# Designing a binder around a tryptophan and its acidic neighbours

One tryptophan gives this target site its character: a broad, flat aromatic side chain in a loop, with acidic residues on nearby loops. The target is a histidine kinase from Haematobacter, possibly a single domain of it, and the binder is a 90-residue minibinder. Every structure and every verdict here comes from computation; nobody has measured binding.

Target sequence: MPANEDKPAETTRLGDESFMTAEDLQAYMDRRRANMDADDSAAKTEANKARDELIAQLSEPLKLDHQMVHDLVDNLKMRLTTAAERGETEVLMLRFPNALCTDHGRAINNEEPDWPDTLTGRPRQFYEIWRDHLKAADYQLKAMVIDWPDGMPGDIGMYLSWKRLE

Starting binder sequence: RFYELRDGDYRIRFHYDRGYLVAKVFDDDGRRFARLELRRRDLPNTYDILRDYYELSRRLARRIARHVRDYADGELFARGNRNLREIEAD

This is the structural model for those sequences.
Amino acid sequence: MPANEDKPAETTRLGDESFMTAEDLQAYMDRRRANMDADDSAAKTEANKARDELIAQLSEPLKLDHQMVHDLVDNLKMRLTTAAERGETEVLMLRFPNALCTDHGRAINNEEPDWPDTLTGRPRQFYEIWRDHLKAADYQLKAMVIDWPDGMPGDIGMYLSWKRLE
Amino acid sequence: RFYELRDGDYRIRFHYDRGYLVAKVFDDDGRRFARLELRRRDLPNTYDILRDYYELSRRLARRIARHVRDYADGELFARGNRNLREIEAD
């Protein structure tokens, strides 16, 4: 079980630990949801700091050479196989604030076919890895708005899907 | 349960998902140009979301926001609105 800090910048590793893990992402989502419901001004300030730190982290693409990308893709395929064995047909791979989209998620939310052009930072990098290494293996990529603070479109989730696995 | 309201050159599809009202707005070509996901307490924000996030005109934002509020309050059903129809889920 990985013992991760919320700020992984000091720990650089090959493989999937360079992206936020699903566990780290879930912790962020739970903290953000709780802060949206809070009456406390201090709780909202803390949530904004966490959001800004995440934006800064995700704005900087990882520096990956060809071998690192290959290793990342292999690790990812193992994770997807494990999820498929549990009967799942999709996995959330990355959740990020819509500030990382040039249009704040409008193209994704309206299902416009050119939505990948709006991505920046690590979301864009993940899209490119999918396009170059996973698309040909029939993994489908989808993006959607996954929370709605005060009714406003919020964070984006990027998912891999494989409905037809054995 | 899914419902669709036609108002001139656009349609709004409504359903509830885990207590959230989902409203999807489509033009005549079937292209979605707005999606709202609202708790009851978010309903007053509807006009501002349509104006500020979706950049709709004041007239269109006002009309859509009114339909969303009327749907949420049951007024579209109570008035027997002929342009409101039950539809199948997507």

The tryptophan is W148 of the target. Around it lie the loop residues H104, G105, E111, E112, D150, G151, M152 and P153, and the helix residues N98, R106, N109 and N110.

The starting binder meets this surface with a loop, a strand and a helix. In the loop, binder R31 and R32 form salt bridges with target E112 and E111. On strand 4, binder R35 and E37 lie against W148. On helix 1, N45 hydrogen-bonds to the backbone of D150, I49 covers G151 and M152, Y53 reaches H104, R106, M152 and P153, and Y54 hydrogen-bonds to N109. Just after the helix, E55 pairs with R106.

Each design below changes the best binder so far, called the parent. The starting binder is the first parent.

## 1. I49T

The change I49T swaps a greasy side chain on helix 1 for a smaller, partly polar one, and predicted binding is weaker. In the parent, I49 rests against G151 and M152 of the target. For T49 the model gives no placement that can be trusted, so its new contacts are unknown. A likely reason is that threonine offers less nonpolar surface to M152. The parent stays.

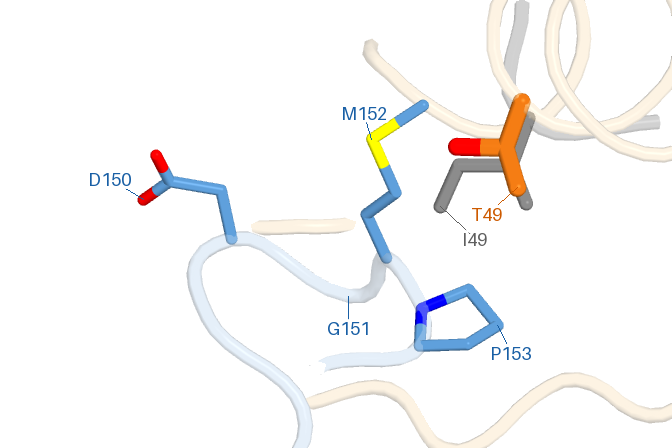
Close-up of I49T, with the old side chain in gray, the new one in orange and target residues D150, G151, M152 and P153 in blue. Dashes in these pictures mark polar contacts in a single prediction; only those that persist from model to model count as bonds in the text.

## 2. A78F

On helix 3, A78F puts a large aromatic ring where there was a methyl group; the design underperforms its parent in silico. Neither A78 nor F78 has a steady contact with the target, so the interface offers no explanation. Bulk added away from the target can still carry a predicted cost. The starting binder remains the parent.

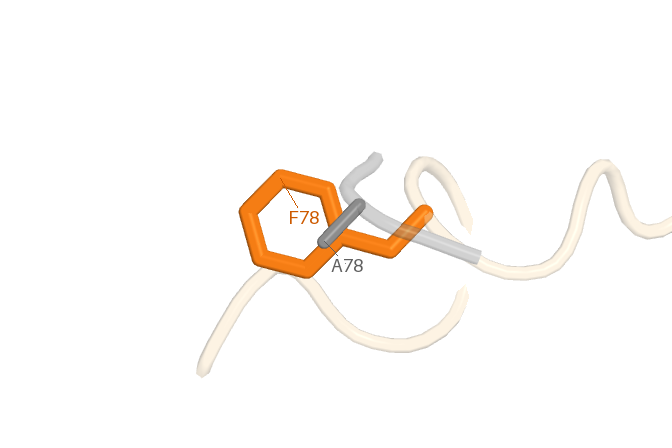
Close-up of A78F, where no target residue is close enough to be drawn.

## 3. E37A + L38V

Two neighbours on strand 4 change together, E37A and L38V, and predicted affinity is about the same. E37 both hydrogen-bonds to W148 and lies against it; A37 keeps only the second contact. At position 38, leucine and valine alike make just a slight contact with G151. Binder R35 also gains contact with N109, which may help offset the lost hydrogen bond. Since the changes came as a pair, their separate effects are unknown, and the parent is kept.

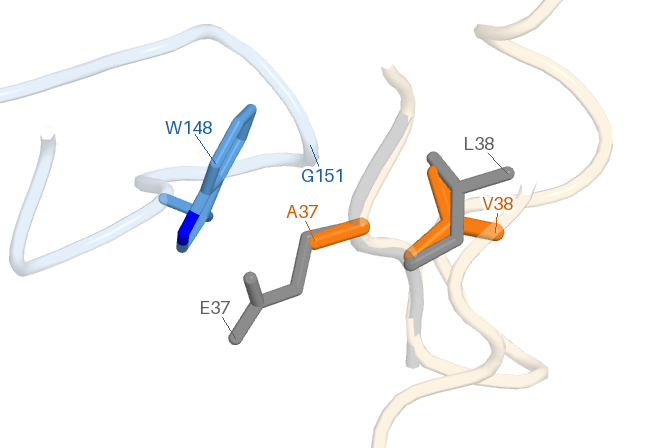
Close-up of E37A and L38V, with the old binder laid onto the new pose, beside target residues W148 and G151.

## 4. Y53F

Y53F removes a single hydroxyl group from helix 1, and the predicted effect is negative. The parent's Y53 side chain hydrogen-bonds to the backbone of H104 and R106 while covering H104, R106, M152 and P153. Phenylalanine keeps the ring but cannot make those hydrogen bonds, which probably accounts for the loss. The placement of F53 itself is uncertain. The parent is unchanged.

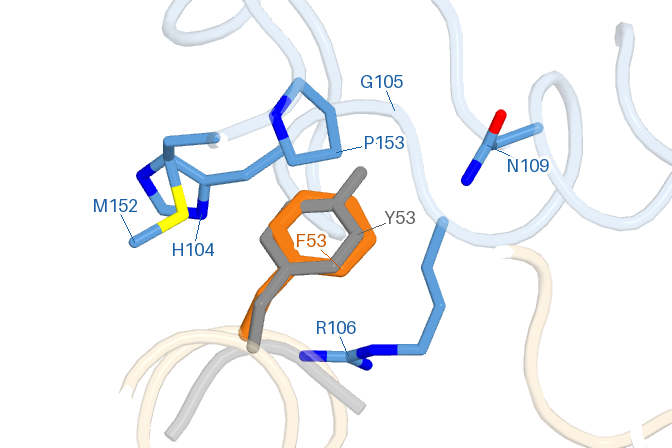
Close-up of Y53F beside target residues H104, G105, R106, N109, M152 and P153.

## 5. R35S + Y53D

This design combines R35S on strand 4 with Y53D on helix 1, and the modelled interaction gets much weaker. The parent's R35 lies against W148, and its Y53 supplies both ring contact and hydrogen bonds around H104 and R106. Neither replacement is placed reliably. Both are much smaller than the residues they replace, so lost contact area is a plausible cause, but the pair cannot be divided into separate shares. It is not carried forward.

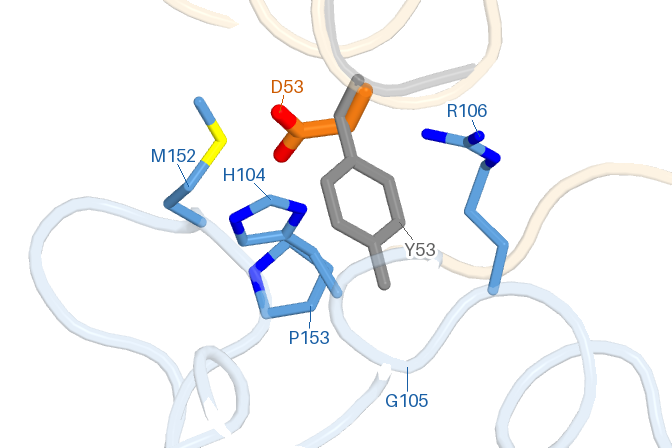
Close-up of Y53D, laid onto the earlier design's pose, beside target residues H104, G105, R106, M152 and P153.

## 6. Y53Q

Here Y53Q is the only change, and predicted affinity is far lower. Glutamine can form hydrogen bonds but has no aromatic ring to set against H104, R106, M152 and P153. Its position in the model is not dependable. Compared with the smaller loss for Y53F, this suggests that the ring matters even more than the hydroxyl. The parent stays in place.

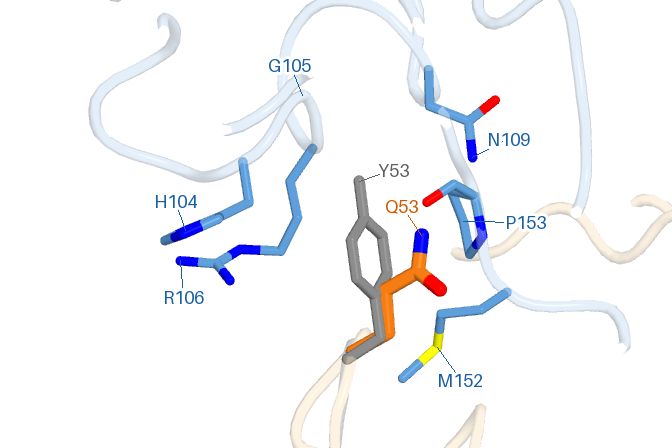
Close-up of Y53Q, laid onto the earlier design's pose, beside target residues H104, G105, R106, N109, M152 and P153.

## 7. R41H

R41H, at the start of helix 1, performs on a par with its parent in silico. Neither arginine nor histidine holds a steady contact with the target, which fits a neutral result: there is little at this position for the interface to lose. The starting binder is still the parent.

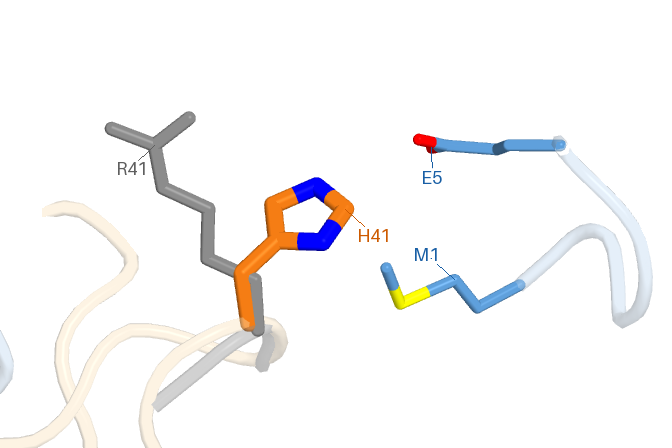
Close-up of R41H, with the old binder laid onto the new pose, beside target residues M1 and E5.

## 8. R41N + Y53N

With R41N and Y53N together on helix 1, predicted binding is far weaker. R41 has no steady contact in the parent, whereas Y53 has many. Asparagine at 53 is polar but small and has no ring, so it is the likelier source of the damage, although R41N was not tested alone. The model places neither new side chain with confidence. The parent does not change.

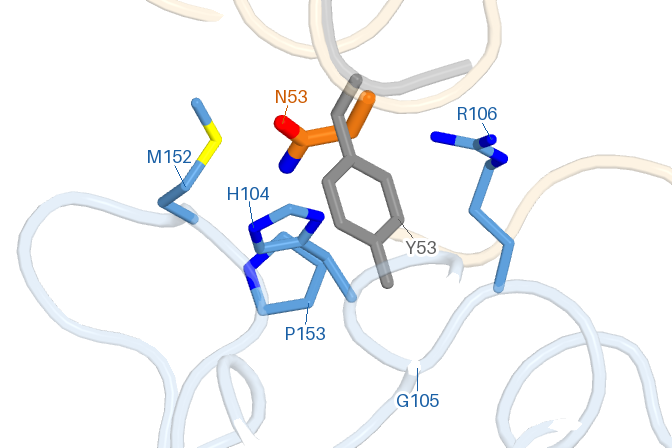
Close-up of Y53N, laid onto the earlier design's pose, beside target residues H104, G105, R106, M152 and P153.

## 9. R31K + Y54R

R31K in the loop joins Y54R on helix 1, and this design falls far below its parent in silico. The parent's R31 forms a salt bridge with E112, and its Y54 hydrogen-bonds to N109. Lysine keeps the positive charge, while arginine at 54 replaces an aromatic residue with a charged one. That makes Y54R a reasonable suspect, but the pairing leaves the question open, and neither side chain is reliably placed. The parent is retained.

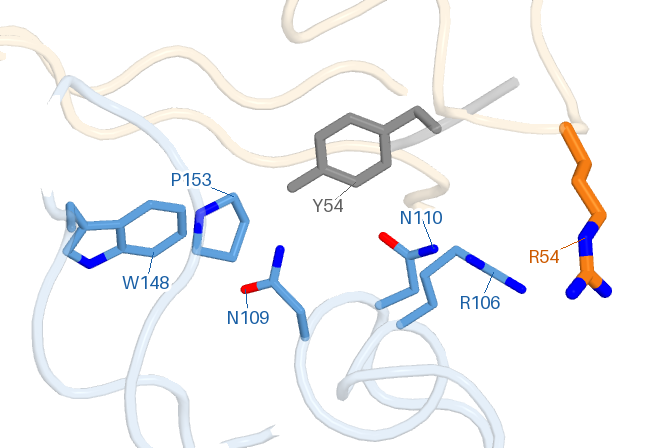
Close-up of Y54R, laid onto the earlier design's pose, beside target residues R106, N109, N110, W148 and P153.

## 10. E37Q

E37Q, on strand 4, makes the modelled interaction much stronger. Q37 still lies against W148, though the hydrogen bond E37 made there is gone. Elsewhere, R32 gains contact with N110 and R35 leaves W148. Glutamine drops a negative charge near an acidic part of the target while keeping a long polar side chain. Both features may matter, because A37, which is also neutral but much smaller, brought no gain alongside L38V. E37Q is carried forward and becomes the new parent.

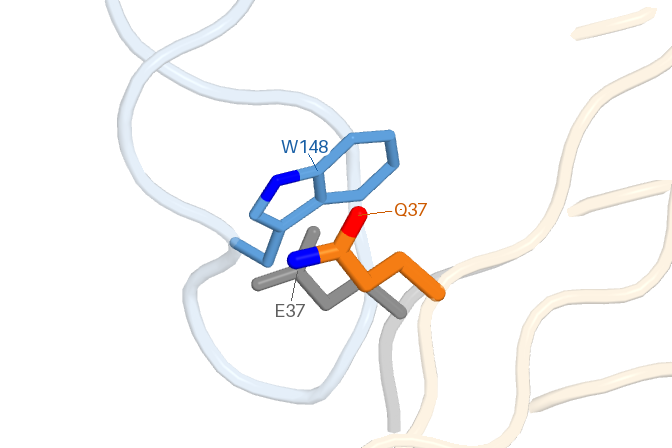
Close-up of E37Q beside target residue W148.

## 11. I49T

On the new parent, I49T is tried again, and predicted affinity is lower once more. This time the model shows the contacts: I49 covers G151 and M152, while T49 keeps only M152. Less nonpolar surface again seems the simplest explanation. The parent with Q37 stays.

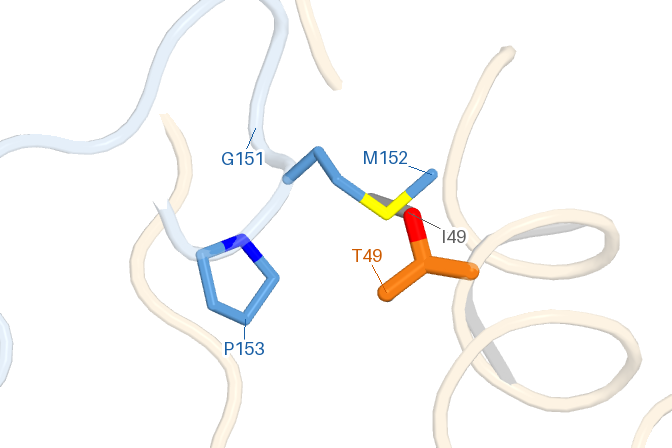
Close-up of I49T, with the old binder laid onto the new pose, beside target residues G151, M152 and P153.

## 12. Y54F

Y54F takes the hydroxyl off the other helix 1 tyrosine, and this design outperforms its parent in silico. Y54 had hydrogen-bonded to N109; F54 lies against that residue instead. The binder also shifts, and the backbones of F33 and R35 gain hydrogen bonds to N110 and N109. These new bonds may more than repay the lost one. Y54F joins E37Q in the new parent.

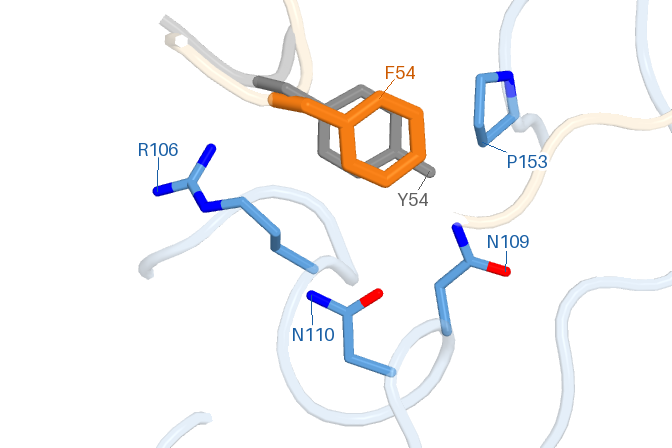
Close-up of Y54F beside target residues R106, N109, N110 and P153.

## 13. R32M + R79L

R32M in the loop and R79L on helix 3 arrive together, and the predicted effect is positive. R32 had a salt bridge with E111 and a hydrogen bond to the backbone of N109; M32 instead rests against N110. The pose shifts again: K24 takes up a salt bridge with E111, Y20 meets W148, and R35 touches N109. In exchange, the backbone hydrogen bond from A34 to N110 and the contact of F54 with N109 are lost. The replacement salt bridge may soften the loss of R32. Position 79 has no steady target contact before or after, yet its share remains untested. Both changes enter the new parent.

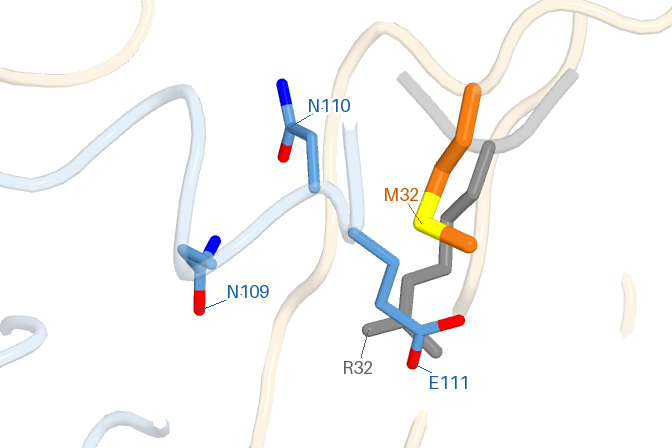
Close-up of R32M beside target residues N109, N110 and E111.

## 14. A34L + F54Y

A34L on strand 4 is paired with F54Y, which restores the original tyrosine on helix 1; predicted binding is weaker. Position 34 makes only a slight contact with N110 either way. Y54 looks busier than F54, lying against R106 and hydrogen-bonding to N109 and N110, and M32 gains contact with E111. However, the salt bridge between E55 and R106 disappears, which may contribute to the loss. The two changes cannot be separated, and the parent stands.

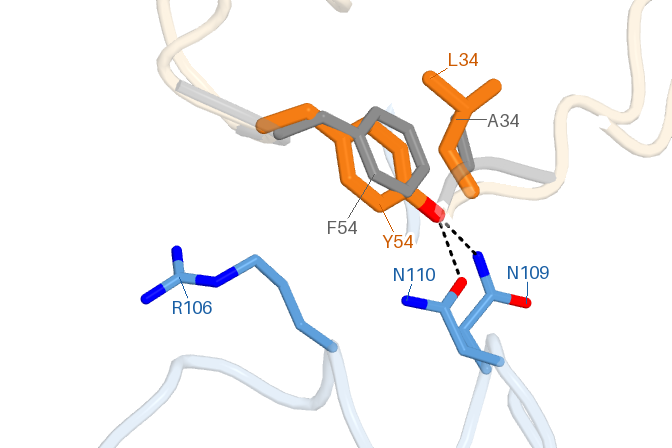
Close-up of F54Y and A34L, with the old binder laid onto the new pose, beside target residues R106, N109 and N110.

## 15. F54H

F54H exchanges one aromatic ring for a more polar one, leaving predicted affinity essentially level. Both side chains make slight contacts with R106, N109 and N110. M32 gains contact with E111, while Y20 loses W148 and L38 loses G151. Histidine's remaining aromatic character may be enough here. With no clear gain, the parent is kept.

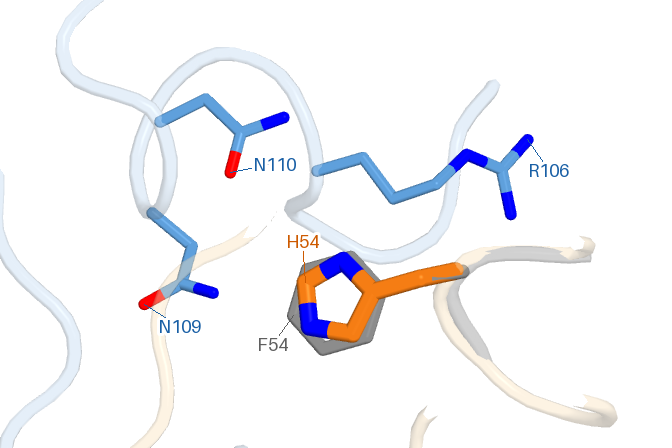
Close-up of F54H beside target residues R106, N109 and N110.

## 16. F54D

F54D puts a short, negatively charged side chain at the same helix 1 position, and the design underperforms its parent by a wide margin in silico. F54 touches R106, N109 and N110 only lightly, and D54 has no dependable placement. Aspartate lacks an aromatic ring, and the nearby positive charge of R106 evidently does not make up for that in the prediction. The parent remains.

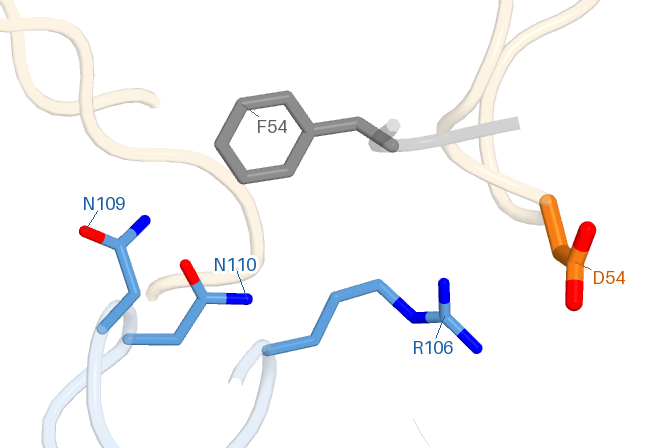
Close-up of F54D, laid onto the earlier design's pose, beside target residues R106, N109 and N110.

## The best design

The best design overall is the one from section 13, which carries E37Q, Y54F, R32M and R79L. Its predicted binding is far stronger than that of the starting binder, and its interface is modelled with confidence.

Final binder sequence: RFYELRDGDYRIRFHYDRGYLVAKVFDDDGRMFARLQLRRRDLPNTYDILRDYFELSRRLARRIARHVRDYADGELFALGNRNLREIEAD

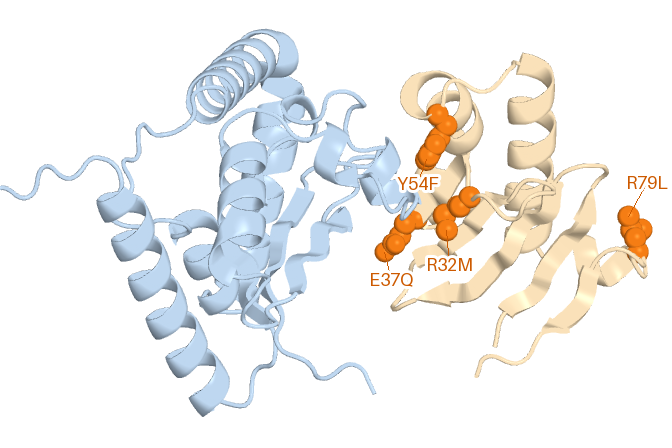
The whole final complex, with the target in pale blue, the binder in pale orange and the side chains that differ from the start as orange spheres.

## What this target wants from a binder

The predictions favor a tyrosine at binder position 53 above all. Its ring covers H104, R106, M152 and P153, and its hydroxyl reaches backbone there. Losing the hydroxyl costs something; losing the ring as well appears to cost far more.

Next to it, position 49 should stay nonpolar to cover G151 and M152, since threonine loses ground on two different parents. Position 54 favors an aromatic side chain: phenylalanine beats tyrosine on one parent, and histidine roughly matches phenylalanine on a later one. Aspartate there is best avoided, and arginine is suspect, though it was tested only alongside R31K.

Against W148, the predictions favor a neutral, polar glutamine at position 37 over glutamate. Alanine is no clear substitute, though it was judged only with L38V.

Facing E111 and E112, positive charge makes sense, and the final model supplies it through K24, R35 and R31. Position 32 can apparently give up its charge for methionine, with the caution that R79L came along. D42 sits close to D150 with the same charge; no change was tried there, so it is an open question rather than a lesson.

Finally, positions far from the target are not automatically free. R41H is neutral, but A78F is predicted to hurt without touching the target at all.